Student: What are we starting from, and how does the binder sit?

Tutor: The target is a PqqD family protein from Sphingomonadaceae, possibly a single domain of it: MSELKLDSIVRRNPEMVSADMDGEMVMMSIEDSAYYGLNAVGSNLWEAMEEPVSVTALCDHVTRNFDIDLATCQSDVMELLTDLRERNLVQLAG

The binder is a nanobody, with this starting sequence: QVQLQESGGGLVQAGGSLRLSCAASGSLSGIKLMGWYRQAPGKEREQVAGITRSGSPLYADSVKGRFTISRDNDTVYLQMNSLKPEDTAVYYCAALEPDGSVFVLEPAYWGQGTQVTVSS

This is the structural model for those sequences.
């Protein structure tokens, strides 16, 4: 699995079954036999990844919608995206 | 502590319907999702349907269009229509919480199960 970089382009897996819970996303994975639930920030990212988007653009989006400094945002977003990729919820695009 | 009690299972002929209920008691504050699972003889327990606190449903492909999950306060229902012999299983209600990971939800509480048998 190639490492994510700030200029990487990502997209959510369109095959995932998901539902909204008061602005938080819940997803069912039959393959993993698991449910996943994203908090407000993760859910915001999930929606922003409906179409291919750069990690940089995702971080800028988060800093505009949440009170978080850019360095912390980049670290947290990169960590979350790495976890989501390991579970096939997010894919490199392009 | 959450306690879950299923009811509504039984014997039904193929093409028939059953409605399962799951009464939940105790503190639900940490529960993100309520779900139905099933386990057929010799098989692993599998997801059937889940419902969020806001009432949004999720379905496994094998039951989509035939089963409907719903909730009324602390009770979760599974309406099962057009039942097939392959739906024969013990059905379990589960309450799911984050597992310590940022986003993985795991069953933290299970009911005792209710048998559904679909005869041809």
């Amino acid at each position: 699995m190639s490492e994510l970089k700030l200029d990487s382009i990502v997209r959510r897996n369109p095959e995932m079954v998901s539902a909204d819970m008061d602005g938080e996303m819940v997803m069912m994975s039959i393959e993993d036999s698991a449910y996943y639930g994203l908090n407000a920030v993760g859910s915001n990212l999930w929606e922003a990844m409906e179409e291919p988007v750069s990690v940089t653009a995702l971080c800028d989006h988060v800093t505009r919608n949440f009170d978080i400094d850019l360095a912390t945002c980049q670290s947290d977003v990169m960590e979350l995206l790495t976890d989501l990729r390991e579970r096939n919820l997010v894919q490199l695009a392009g | 502590q959450v306690q879950l009690q299923e009811s509504g299972g039984g014997l039904v002929q193929a093409g028939g319907s059953l409605r399962l209920s799951c009464a939940a008691s105790g503190s639900l504050s940490g529960i993100k999702l309520m779900g139905w699972y099933r386990q057929a003889p010799g098989k692993e327990r599998e997801q059937v349907a889940g419902i969020t606190r806001s009432g949004s449903p999720l379905y496994a492909d094998s039951v989509k269009g035939r089963f409907t999950i719903s909730r009324d306060n602390d009770t979760v229902y599974l309406q099962m229509n057009s039942l097939k012999p392959e739906d024969t299983a013990v059905y379990y209600c589960a309450a799911l919480e984050p597992d310590g990971s940022v986003f993985v939800l795991e069953p933290a509480y299970w009911g005792q199960g209710t048998q559904v048998t679909v005869s041809s």

Each chain is numbered sequentially, without an antibody numbering scheme. All structures and effects on binding here are computed predictions, not measurements.

The binder's CDR3 runs alongside a target strand, with backbone hydrogen bonds from F103 to target G37 and from L105 to target Y35. F103 also reaches the target's helical residues L80, D83, L84 and R87. Binder L33, Q47, L58, L96 and L105 gather around target Y35, while CDR2 covers the target from V17 to M21, along with V26.

Student: The first round tries L58->F, in CDR2. What happens?

Tutor: Predicted affinity decreases. The leucine rests on target V17, S18, A19, V26 and Y35. Phenylalanine keeps these and adds M27 and M28, but binder S56 loses its hydrogen bond to target D20, and binder F103 lets go of target Y36 and R87. The bigger ring may shift the whole binder.

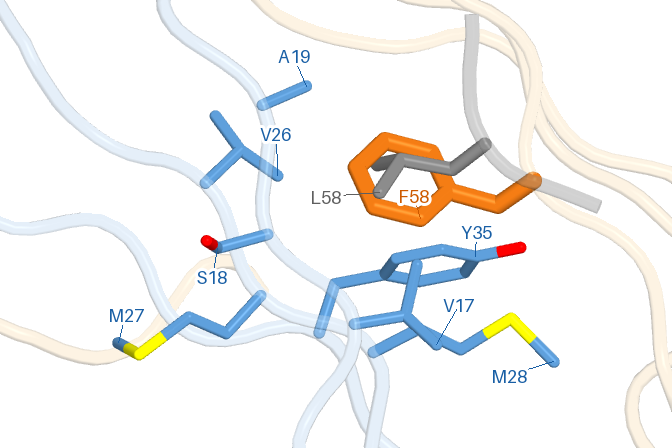
L58->F near target V17, A19, V26 and Y35, with the old side chain gray, the new one orange and target residues blue. The close-ups each come from a single predicted structure, whose polar contacts are dashed; some don't hold up in repeat predictions, and the text doesn't count them.

Student: And L58->Y?

Tutor: Computed binding goes down sharply, and no reliable pose emerges. The patch under the leucine is largely nonpolar, so it plausibly suits neither the ring's bulk nor an added hydroxyl.

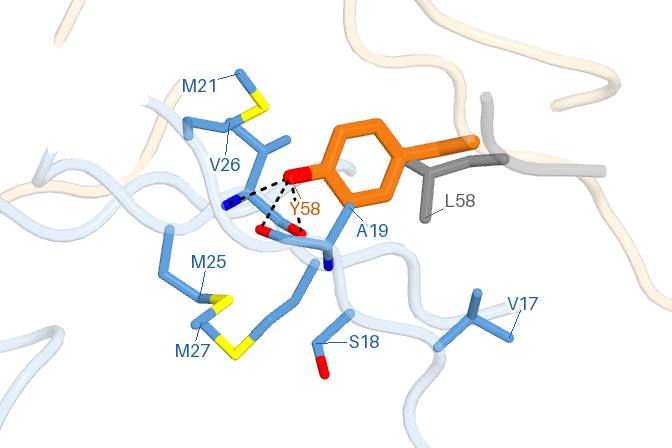
L58->Y near target V17, A19, M21 and V26.

Student: What about G50->R and L58->H in CDR2, with L96->R in CDR3?

Tutor: That is expected to be a much weaker binder, with no dependable placement. In the working design, G50 makes a backbone hydrogen bond to target Y35, and both leucines pack against that ring. Large polar groups may crowd it, though no single swap can be blamed.

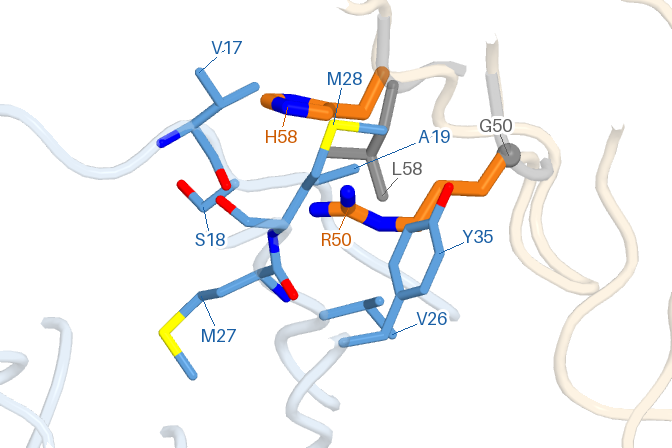
L58->H and G50->R, overlaid on the earlier pose near target V26, M28 and Y35.

Student: Suppose G50->R comes with K32->H, S54->T and L96->E?

Tutor: Predicted affinity falls steeply, and the pose is uncertain. Binder K32 and S54 only graze the target around M21. The likelier trouble is at 50 and 96, where charges would sit next to target Y35, a costly place to shed their water.

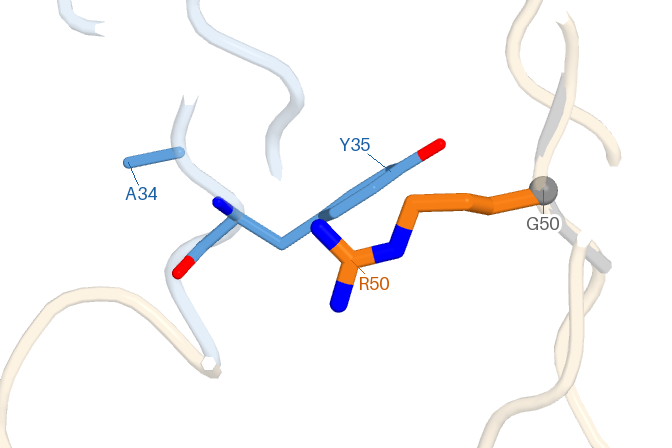
G50->R, overlaid on the earlier pose near target A34 and Y35.

Student: How do F103->I and L105->I fare, both in CDR3?

Tutor: The pair is predicted to be beneficial and gives a new working design. I103 gives up target L80, D83 and L84 but keeps Y36, L38 and R87. I105 extends its packing from target Y35 to Y36 and G37. Both backbone hydrogen bonds survive. Isoleucine branches close to the backbone and favors an extended chain, which may suit this strand pairing.

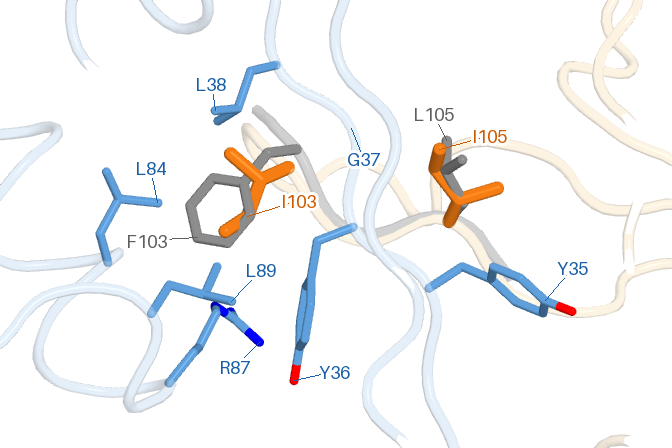
F103->I and L105->I near target Y35, Y36, G37, L38 and R87.

Student: From there, what about K32->H, S101->W, V102->W and I105->N?

Tutor: They are expected to hurt badly, and the complex cannot be placed with confidence. Binder K32 and V102 had only glancing contacts, and S101 nothing steady. Asparagine may be a poor substitute for I105 against the target's tyrosines, or the tryptophans may not fit.

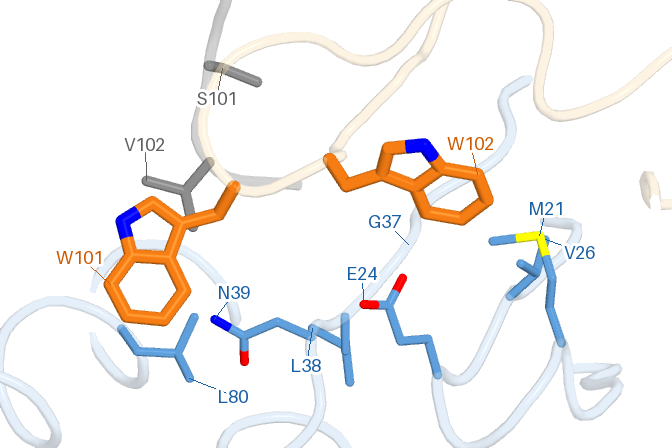
V102->W and S101->W, overlaid on the earlier pose near target E24, G37, L38 and L80.

Student: And G50->K, T52->L and L58->V, all in CDR2?

Tutor: Computed binding drops a long way, with no trustworthy pose. T52 was packing on target M21 and V26, and L58 on the neighboring patch. Enlarging one and shrinking the other could spoil that fit, and lysine puts a long charged chain where glycine sat beside target Y35.

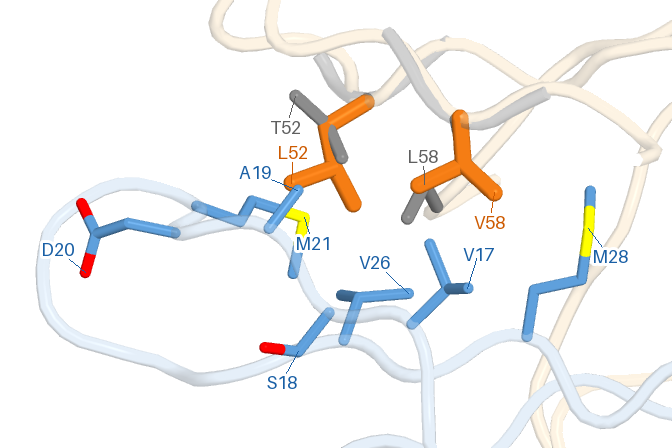
L58->V and T52->L, overlaid on the earlier pose near target A19, M21, V26 and M28.

Student: What does S54->T do alone?

Tutor: Predicted affinity increases, so the swap joins the working design. Serine only brushed target D20, M21 and D22. Threonine, with its extra methyl, packs on M21 and D22, and binder R53 gains a salt bridge to target D22. This swap was also in the round with G50->R and L96->E, which shows how a group can hide one member's effect.

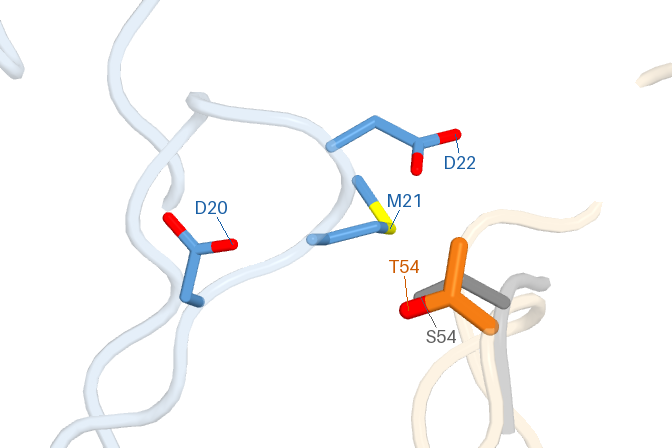
S54->T near target D20, M21 and D22.

Student: Next is P98->W, in CDR3.

Tutor: It is expected to help, and it is carried forward. Proline had no lasting contact, whereas tryptophan lies against target M21, E24, G37 and L38. Its broad ring probably covers surface that was going unused. Binder K32, Q47 and D61 also pick up packing on target M21, A34 and I30, respectively.

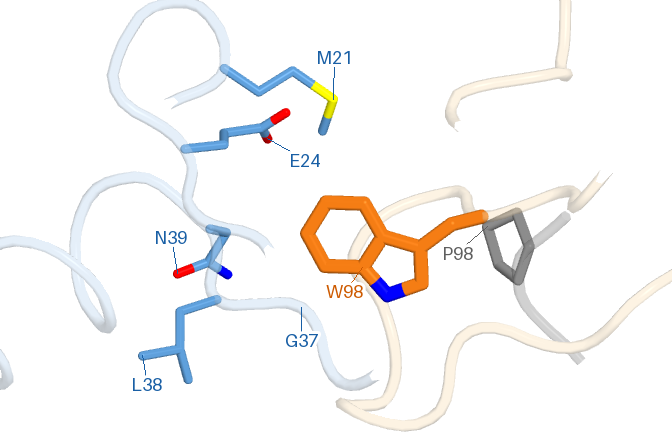
P98->W near target M21, E24, G37 and L38.

Student: What about T52->S, R53->K, Y59->E and G100->P together?

Tutor: Computed binding goes up, and all enter the working design. Their own contacts don't explain it: S52 keeps target M21 but loses V26, K53 leaves M21, and positions 59 and 100 remain marginal. Elsewhere, binder K32 trades packing on target M21 for a hydrogen bond to its backbone, L33 packs on M21, and A49 bonds to target Y35 through the backbone. Binder T54 and D61 lose some packing.

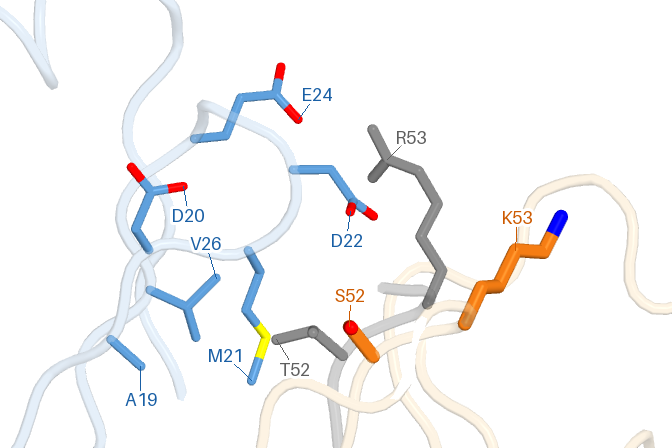
T52->S and R53->K near target M21, D22 and V26.

Student: Then K53->R, L58->I and V104->Y?

Tutor: This is expected to be a stronger binder, and it becomes the working design. Position 53 has no steady contact either way. I58 holds target V17, S18, A19, M21 and M28 while releasing V26 and Y35, and position 104 moves from target Y36 to A34. Binder A49 loses its hydrogen bond, but framework Y37 now meets target Y35, and binder T54 and S56 pack on target D22 and M21. The gain may come from this resettling, and the credit can't be divided.

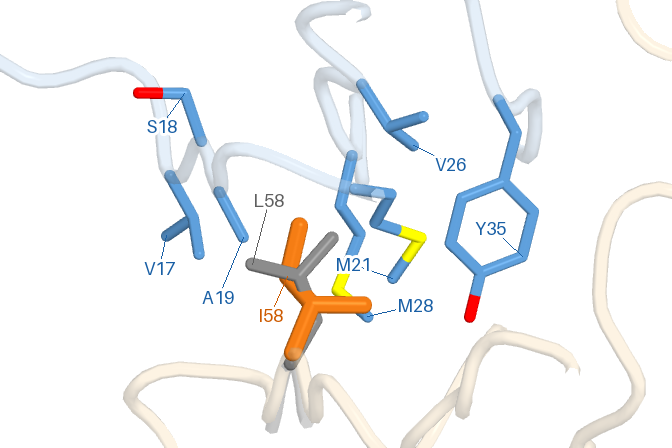
L58->I near target V17, A19, M21 and M28.

Student: How about G50->N, I51->S and L96->I?

Tutor: The set is predicted to be strongly deleterious, leaving no convincing pose. G50 lay in light contact with target M21 and Y35, I51 skimmed M21, and L96 packed on Y35. There may be no room for a side chain at 50, and even isoleucine reshapes the contact at 96. Serine at 51 could also loosen the nanobody's own core.

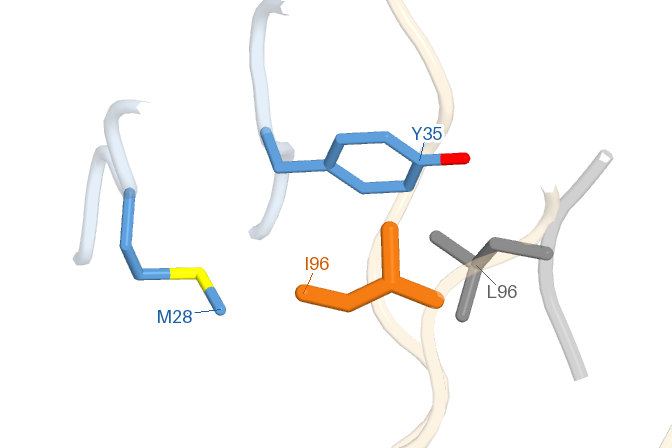
L96->I near target M28 and Y35.

Student: And I51->V, T54->H, I58->W and W98->V?

Tutor: Predicted affinity decreases greatly, and the placement is unreliable. The swaps replace T54, which hydrogen-bonds to target D22, and remove the ring covering target E24, G37 and L38. Tryptophan at 58 is probably too bulky, in keeping with the other rings tried there.

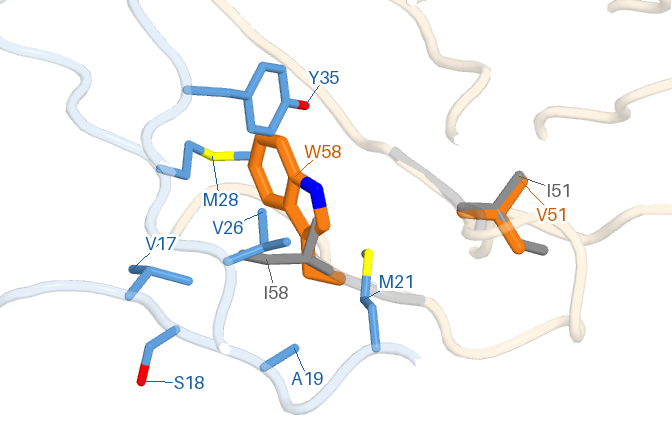
I58->W and I51->V, overlaid on the earlier pose near target A19, M21, V26 and M28.

Student: What if T54->D is combined with I58->L, W98->P and P100->G?

Tutor: Computed binding goes far down. D54 bonds to the backbone of target D22 but brings two negative charges close together. P98 loses the tryptophan's contacts, and G100 no longer grazes target N39. L58 regains target V26 and Y35, while binder Y37 and Q47 lose packing on target Y35 and I30. Repulsion and the missing ring are plausible causes.

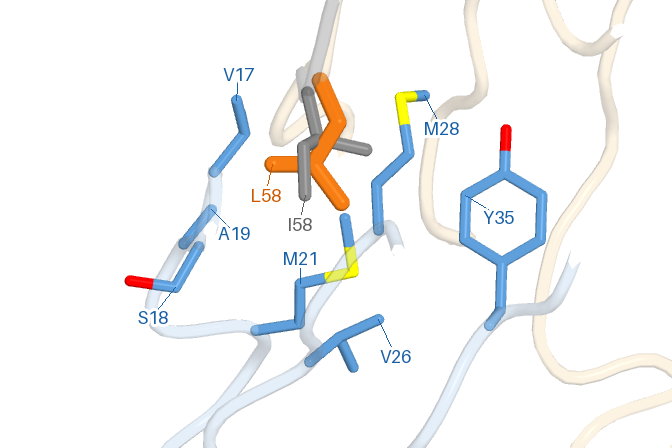
I58->L near target V17, A19, V26 and Y35.

Student: What does L33->M do, in CDR1?

Tutor: It is predicted to be about neutral, so the working design keeps leucine. Methionine stays on target Y35 and exchanges M21 for V26. Binder A60 gains target M28, while Q47 loses target I30. It looks like an even trade between similar nonpolar side chains.

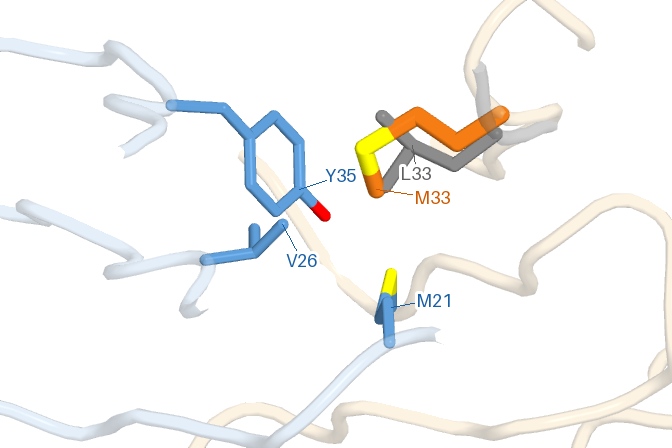
L33->M near target M21, V26 and Y35.

Student: And S52->Q, I58->V and L96->N?

Tutor: That is expected to be a far weaker binder, with no firm pose. Glutamine may crowd target M21 where serine fitted, valine has less reach than I58, and asparagine replaces the leucine on target Y35 with a polar group. Any of these could contribute.

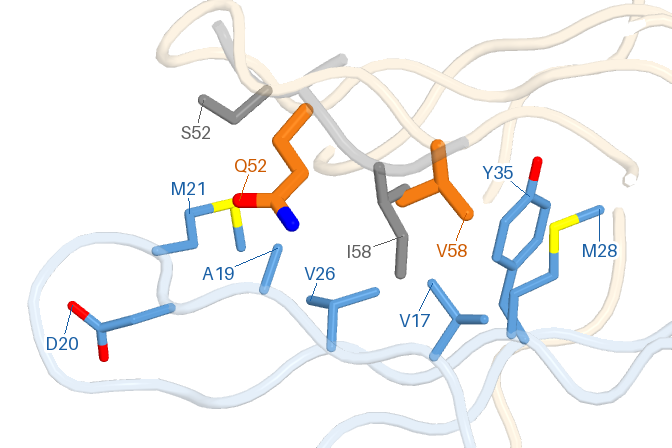
I58->V and S52->Q near target A19, M21, M28 and Y35.

Student: Which design comes out best overall?

Tutor: The working design from the round with K53->R, L58->I and V104->Y: QVQLQESGGGLVQAGGSLRLSCAASGSLSGIKLMGWYRQAPGKEREQVAGISRTGSPIEADSVKGRFTISRDNDTVYLQMNSLKPEDTAVYYCAALEWDPSVIYIEPAYWGQGTQVTVSS

Relative to the start, it carries T52->S, S54->T, L58->I, Y59->E, P98->W, G100->P, F103->I, V104->Y and L105->I. Its predicted binding is far better, and its interface is modelled with confidence.

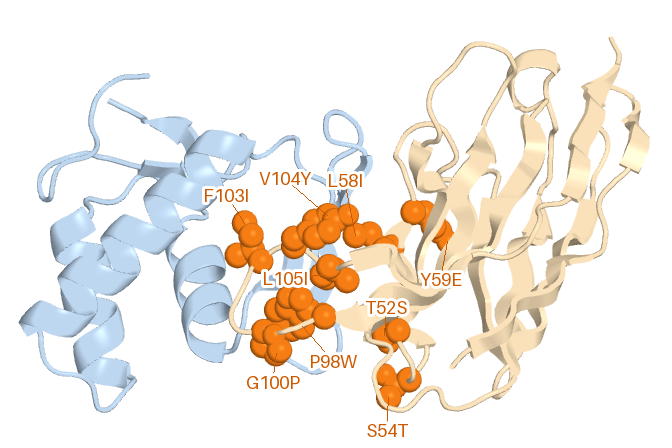
The whole final complex, with the target pale blue, the binder pale orange and side chains that differ from the start as orange spheres.

Student: So what does this target want from a binder?

Tutor: The predictions favor nonpolar and aromatic packing around target Y35, from binder L33, Y37, L96 and I105, with Q47 spanning the target from M28 to Y35. They favor CDR3 backbone pairing with target Y35 and G37, with isoleucines at 103 and 105, and tryptophan at 98 over target E24, G37 and L38. In CDR2, they favor leucine or isoleucine at 58, a small residue at 52 against target M21, and threonine at 54 beside target D22.

They disfavor rings at 58. It also looks prudent to avoid replacing G50 or L96, making 105 polar, or putting a negative charge at 54, though those swaps were only tried in combination with others.